User: The target is the PKHD-type hydroxylase GDI1238/Gdia_1949 from Gluconacetobacter diazotrophicus.

Target sequence: MLIHIPSVLTVEEVAHCRQIMAGAEWVDGRVTAGPQSAMVKNNLQIPLSSDAHREMRDIVLRALGRNPTYNSAALPLRVVPPLFNRYDAGMSFAAHVDNAIRPIHETGARVRTDLSSTLFLSEPDEYDGGELVLHEPGSTQELKLPAGDMVLYPTTALHSVNEVTRGSRLASFFWTQSMIADEARRRIMFELDRTIMDLRTRLPDDDLAVLNLTNCYHNLMRQWCVL

Starting minibinder: DDNYDDITQIYFLIYRVFNREGFNENKRKKLQEFAEYLVKKFDVKLTLKIFEKYYKADSKFLNEKQRKVLKILIEMLRKIKKK

A model of the two together, with the target as the first chain:
């Protein structure tokens, strides 16, 4: 299930990331690519060892931590450190599949890549092309979201970035390991959680129906969660 | 560096505290138990650094109830650190 999460970063946080990026060094984006994706990846990336990466990583992690939709939809257990990339005119990323397992650079731990996220850091009118393309059987989706917005989608999708033909596409890209690996079960948990939250805005905190639904949520979590 | 996973876990626990656990400033015994749980699971210095940064830098995303709870937790963690 593809989820558009608006305003993950504030305007001020986007501006702050952009200021860091303007002063940073960039390296070939293939430094984090596996063998298959390296053959088709043509972009630039902030080096993982840089202060720029560490500062922006922390900005994104704090924003994910406070975002109700991300927490409810992803049920995050682990997050691969966010990467920061740039596509200038002539750059693209042809159709590829991400690795099922990725390392956390800082610790050496391995993460199952259940969900992918693209957090846009350029406004759509700052560049031409550069759409994120999700390739599914019988359906192709192209996404070009406002700066500060994020898309969350299953990593199982074949995807690409269309060639940028004007300007620069700045984004953060990362993976989440969910407490619940199964996509259909994650959707059930997300829809149930949203419904409970909505009812809480209209019913007392001690309402018995809300309490029973909350109990169902936790019992399903106990049954389906893998830690 | 070695504590990156702990950093992310602490951020996700903050979300739980404010949205799932029903903590408020009047439930000090529950808050103390939670603070003690945090220091058993995570380094107290790291936890305190993250909570203090969230309280200072991200306070506009917190309502008054949430700010009071976070302040109480920070105070409790500071006392535990001094031991």
């Amino acid at each position: 299930m593809l989820i558009h999460i608006p305003s993950v970063l504030t305007v001020e946080e986007v501006a702050h990331c952009r200021q860091i990026m303007a002063g940073a060094e960039w390296v070939d984006g293939r430094v984090t690519a596996g063998p298959q994706s390296a053959m088709v990846k043509n972009n630039l990336q902030i080096p993982l060892s840089s202060d720029a990466h560490r500062e922006m990583r922390d900005i994104v992690l704090r924003a994910l931590g406070r975002n109700p939709t991300y927490n409810s939809a992803a049920l995050p257990l682990r997050v691969v450190p966010p990467l920061f990339n740039r596509y200038d005119a002539g750059m693209s990323f042809a159709a590829h599949v991400d690795n099922a397992i990725r390392p956390i650079h800082e610790t050496g731990a391995r993460v199952r890549t259940d969900l992918s996220s693209t957090l846009f850091l350029s406004e759509p009118d700052e560049y031409d092309g550069g759409e994120l393309v999700l390739h599914e059987p019988g359906s192709t989706q192209e996404l070009k979201l406002p700066a500060g917005d994020m898309v969350l989608y299953p990593t199982t999708a074949l995807h690409s970035v269309n060639e940028v033909t004007r300007g620069s596409r700045l984004a953060s890209f990362f993976w989440t390991q969910s407490m619940i690996a199964d996509e259909a079960r994650r959707r059930i948990m997300f829809e149930l959680d949203r419904t409970i939250m909505d009812l809480r805005t209209r019913l007392p905190d001690d309402d018995l129906a809300v309490l029973n639904l909350t109990n169902c949520y936790h019992n399903l979590m106990r049954q389906w969660c893998v830690l | 560096d070695d504590n990156y996973d702990d950093i992310t876990q602490i951020y996700f626990l903050i979300y739980r505290v404010f949205n799932r656990e029903g903590f408020n400033e009047n439930k000090r015994k529950k808050l103390q138990e939670f603070a003690e749980y945090l220091v058993k699971k995570f380094d107290v210095k790291l936890t305190l650094k993250i909570f203090e940064k969230y309280y200072k830098a991200d306070s506009k995303f917190l309502n008054e109830k949430q700010r009071k709870v976070l302040k109480i937790l920070i105070e409790m963690l500071r006392k535990i650190k001094k031991k």

All structures, and all gains, losses and neutral effects, are computational estimates rather than measurements.

Is the binder variant Thr8Val/Asn19Phe/Asp58Asn a gain or a loss for binding?

Model: A large predicted gain, and it becomes the parent sequence. In helix 1, Val8 replaces a hydroxyl with a methyl and reaches target Val79 as well as Leu61, while Phe19 only grazes target Arg66. In helix 3, Asp58 forms salt bridges with target Arg62 and Arg66 but lies near the target's like-charged Glu13. Neutral Asn58 avoids that repulsion and hydrogen-bonds to Arg66 and the Arg62 backbone. Binder Tyr15 and Tyr54 also gain contacts with target Gly65. No single substitution can take the credit.

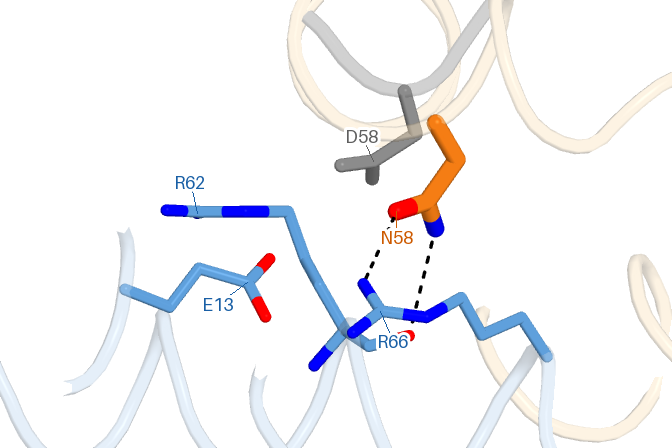
Asp58Asn, with the old side chain gray, the new one orange, and target Glu13, Arg62 and Arg66 blue. Throughout, dashed lines are the polar contacts of just the one model drawn; the text goes by what most predictions agree on, which may be fewer bonds.

User: Tell me plainly whether Lys53Trp helps or harms binding.

Model: It harms predicted binding greatly. Lys53, in helix 3, merely brushes target Asp58 and Arg62. Tryptophan rests against both, but binder Tyr15 loses target Gly65 and Arg66, suggesting that the bulky ring disturbs the neighboring fit.

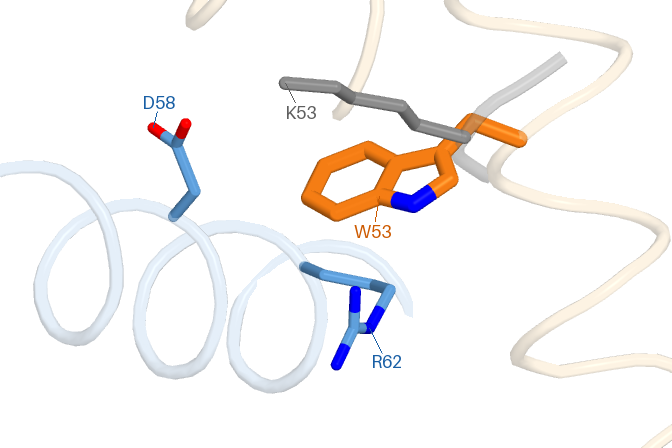
Lys53Trp beside target Asp58 and Arg62.

User: Does Asp1Arg/Phe12Met/Asn58Asp hurt binding?

Model: Yes, severely, in the prediction. Phe12, in helix 1, sits among target Leu64, Tyr70, Pro76 and Val79, whereas methionine reaches only Pro76 and Leu77, probably filling this hydrophobic patch less well. Binder Asp58 brings back the repulsion with target Glu13. At the N-terminus, Arg1 trades a salt bridge with target Arg57 for a hydrogen bond to the target's Glu106 backbone.

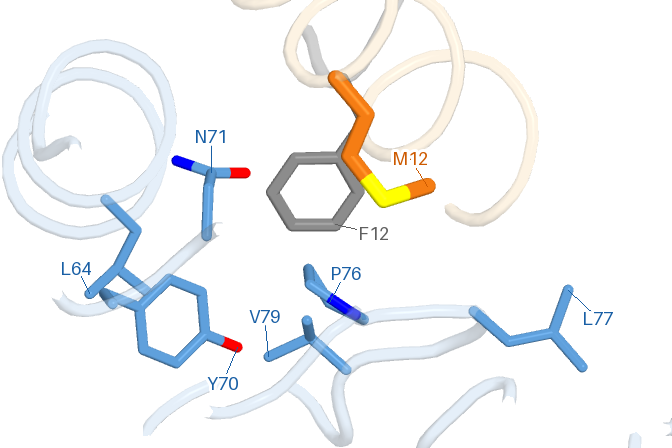
Phe12Met among target Leu64, Tyr70, Asn71, Pro76, Leu77 and Val79.

User: Is Ile7Glu/Tyr11Met/Lys71Glu a gain or a loss?

Model: A predicted loss. In helix 1, Ile7 lightly touches target Arg57 and Leu61, while Glu7 puts a negative charge near target Asp58. Met11 keeps the tyrosine's contact with target Leu61 but exchanges Arg62 for Gly65. Either change could matter. Position 71, in helix 4, has no stable target contact before or after.

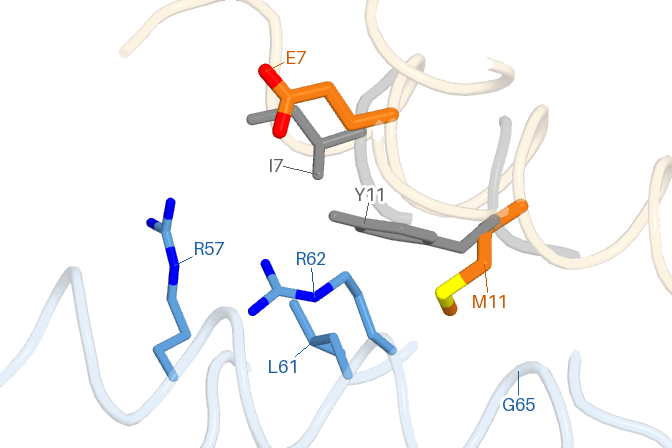
Tyr11Met and Ile7Glu with target Arg57, Leu61, Arg62 and Gly65.

User: Does Tyr4Glu/Tyr11Glu/Tyr15Gln help or harm?

Model: It does great harm to modelled binding. The variant cannot be placed reliably, so its contacts are unknown. In the parent sequence, Tyr4 lies against target Arg57, Leu61, Pro81 and Ile104, Tyr11 against Leu61 and Arg62, and Tyr15 against Gly65, Arg66, Pro68 and Asn71. Smaller polar side chains probably cannot replace these three broad rings on helix 1.

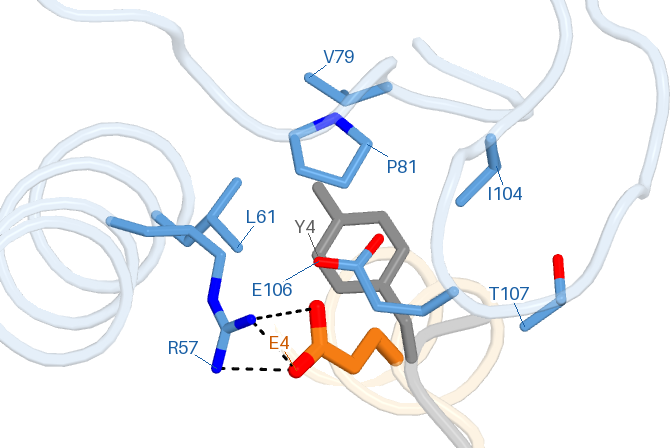
Tyr4Glu with target residues including Arg57, Leu61, Val79, Pro81 and Ile104.

User: Does Phe12His/Arg20Lys hurt binding?

Model: Yes, computed binding falls sharply, and the binder's placement is uncertain. Histidine is more polar than phenylalanine and may suit the hydrophobic patch poorly. Lysine keeps the charge that Arg20, in helix 1, pairs with target Asp193, but whether that salt bridge survives is unknown.

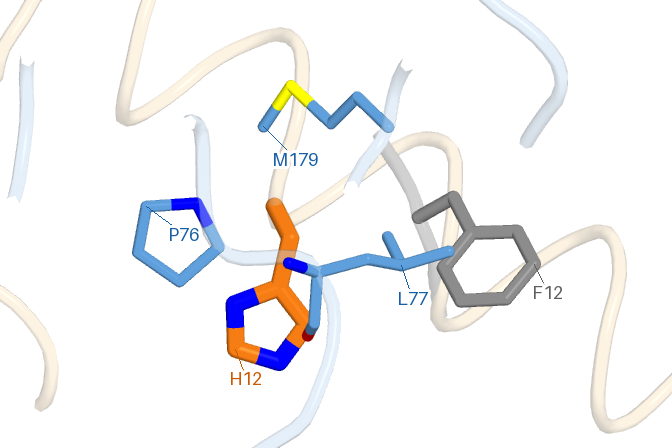
Phe12His, with the parent overlaid on the variant's pose, and target Pro76, Leu77 and Met179.

User: Is Asp1Ser a gain or a loss, in your view?

Model: Seemingly neither; the prediction is a wash. Serine gives up the salt bridge with target Arg57 and just skims target Glu106 and Thr107, so that terminal charge pair appears dispensable. The parent sequence keeps Asp1.

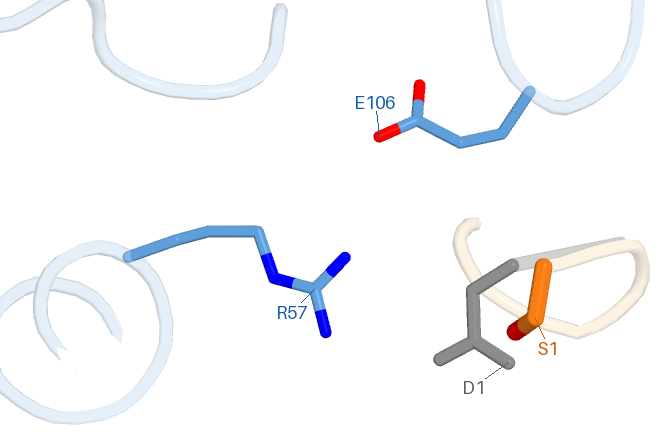
Asp1Ser near target Arg57 and Glu106.

User: Tell me whether Val8Thr/Asn58Asp/Asn63Ser helps or harms.

Model: It harms predicted binding badly. Thr8 loses target Val79, and binder Asp58 again lies near target Glu13. Binder Tyr15 and Tyr54 lose their contacts with target Gly65, while loop position 63 has no lasting contact either way. The restored salt bridges to target Arg62 and Arg66 apparently cannot compensate. This trial supports Val8 and Asn58 together without separating them.

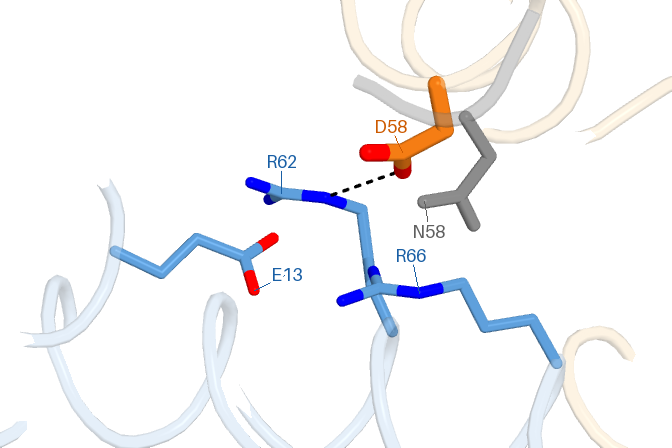
Asn58Asp beside target Glu13, Arg62 and Arg66.

User: Does Asp1Ser/Val17Ala/Lys27Asn hurt binding?

Model: No, expected binding is essentially unchanged, and the parent sequence stays. Ser1 exchanges the salt bridge with target Arg57 for contact with target Glu106. Positions 17, in helix 1, and 27, in a loop, do not steadily engage the target in either form, which may explain their tolerance.

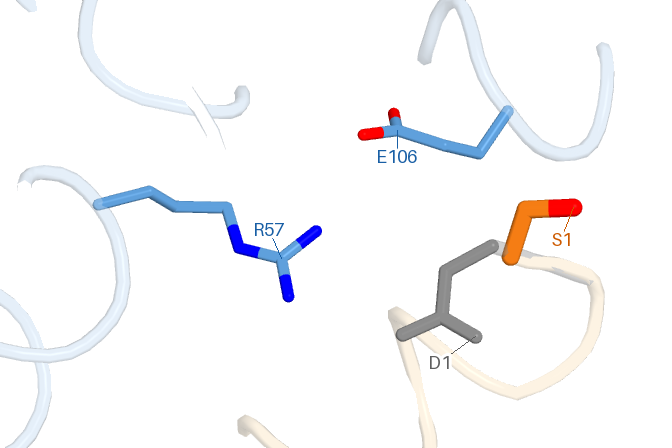
Asp1Ser with target Arg57 and Glu106.

User: Would you call Phe12Met/Arg20Asn/Phe61Trp a gain or a loss?

Model: A large computed loss. Met12 retains only target Pro76. Asn20 gives up the salt bridge to target Asp193 and makes a backbone hydrogen bond with target His218. Trp61, in helix 3, meets target Thr10 and Arg66 as phenylalanine does. Both Met12 variants fare poorly, which points toward a need for the ring, though neither isolates it.

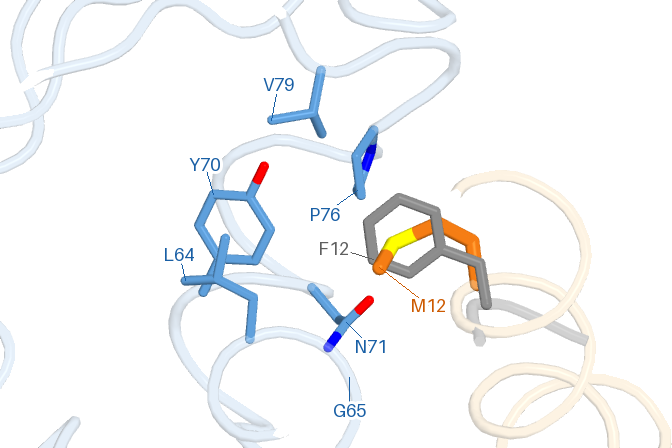
Phe12Met with target Leu64, Gly65, Tyr70, Asn71, Pro76 and Val79.

User: Does Asp2Asn/Tyr15Leu/Phe19Gln help or harm?

Model: It harms modelled binding heavily, leaving no dependable placement. In the parent sequence, loop residue Asp2 and helix residue Phe19 hardly touch the target, whereas Tyr15 spans target Gly65, Arg66, Pro68 and Asn71. Losing that ring is the likeliest cause.

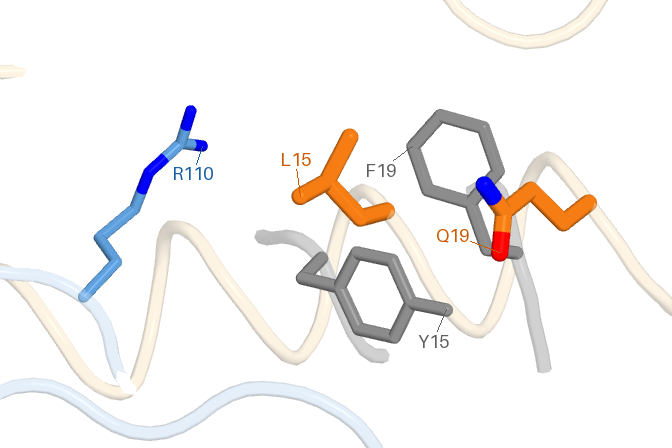
Tyr15Leu and Phe19Gln, with the parent overlaid on the variant's pose, and target Arg110.

User: Does Ala57Tyr hurt binding?

Model: No, it is predicted to help slightly, and it joins the parent sequence. Alanine, in helix 3, scarcely reaches target Arg62, while tyrosine lies against it. The ring plausibly offers the long arginine side chain more surface.

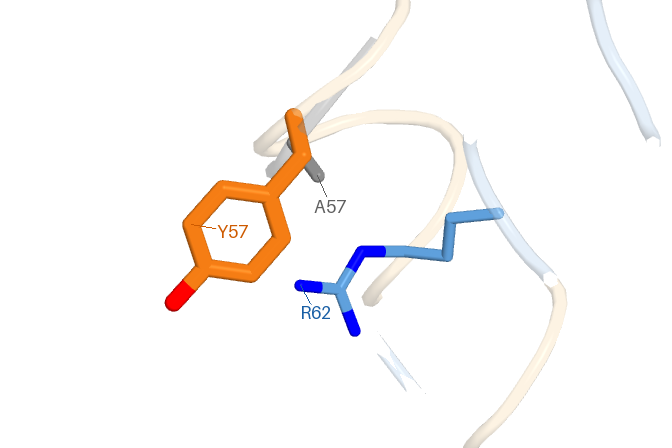
Ala57Tyr beside target Arg62.

User: Is Phe18Leu/Val39Ser a gain or a loss?

Model: A predicted gain, and both substitutions are carried forward. Neither position 18, in helix 1, nor position 39, in helix 2, holds a stable target contact before or after, so the contacts do not explain this result.

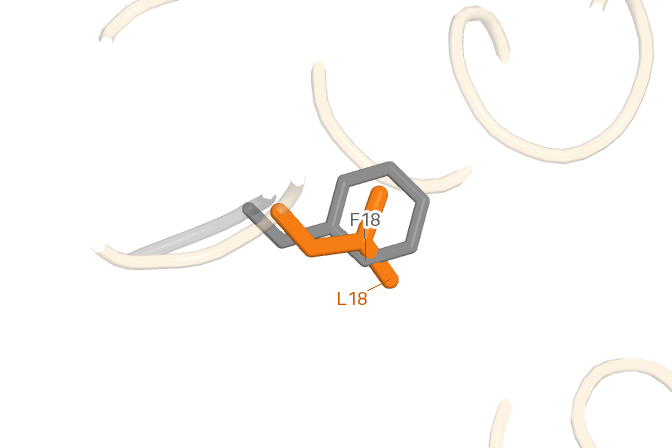
Phe18Leu, with no target residue close enough to draw.

User: Tell me plainly whether Ile50Leu helps or harms.

Model: Neither, really, by the prediction, so Ile50 stays. This helix 3 residue has no steady target contact, and leucine only brushes target Asp58. Binder Asp1 gains contacts with target Arg54 and Arg57, without evident benefit.

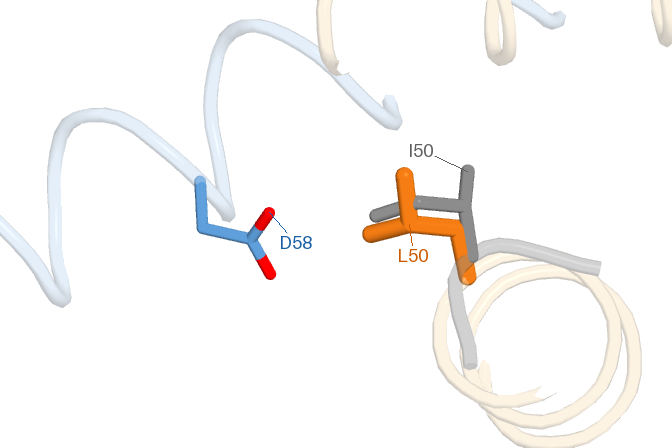
Ile50Leu near target Asp58.

User: Which design ranks best overall, and what does this target want from a binder?

Model: The best carries Thr8Val/Phe18Leu/Asn19Phe/Val39Ser/Ala57Tyr/Asp58Asn. It ranks far above the start, with a confidently predicted interface.

Final sequence: DDNYDDIVQIYFLIYRVLFREGFNENKRKKLQEFAEYLSKKFDVKLTLKIFEKYYKYNSKFLNEKQRKVLKILIEMLRKIKKK

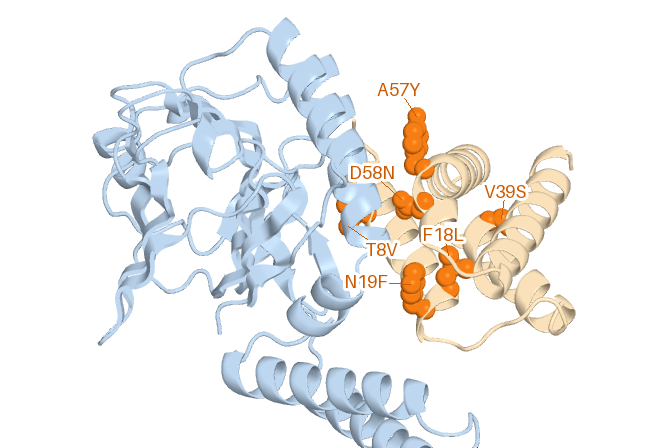
The final complex, with the target pale blue, the binder pale orange and side chains that differ from the start as orange spheres.

The predictions favor an aromatic and hydrophobic face on binder helix 1: Tyr4, Val8 and Tyr11 around target Leu61, Phe12 against target Leu64, Tyr70, Pro76 and Val79, and Tyr15 across target Gly65 and Pro68. Beyond these, positively charged Arg20 pairs with target Asp193.

On helix 3, they favor neutral, hydrogen-bonding Asn58 beside target Arg62 and Arg66, surrounded by the binder's rings at Tyr54, Tyr57 and Phe61. Leu18 and Ser39 are favored as a pair, and position 1 tolerates serine.

They disfavor tryptophan at binder position 53. On the evidence of combined substitutions, they also disfavor acidic residues at 7 and 58, near the target's own acids, and smaller or more polar replacements for the rings at 4, 11, 12 and 15.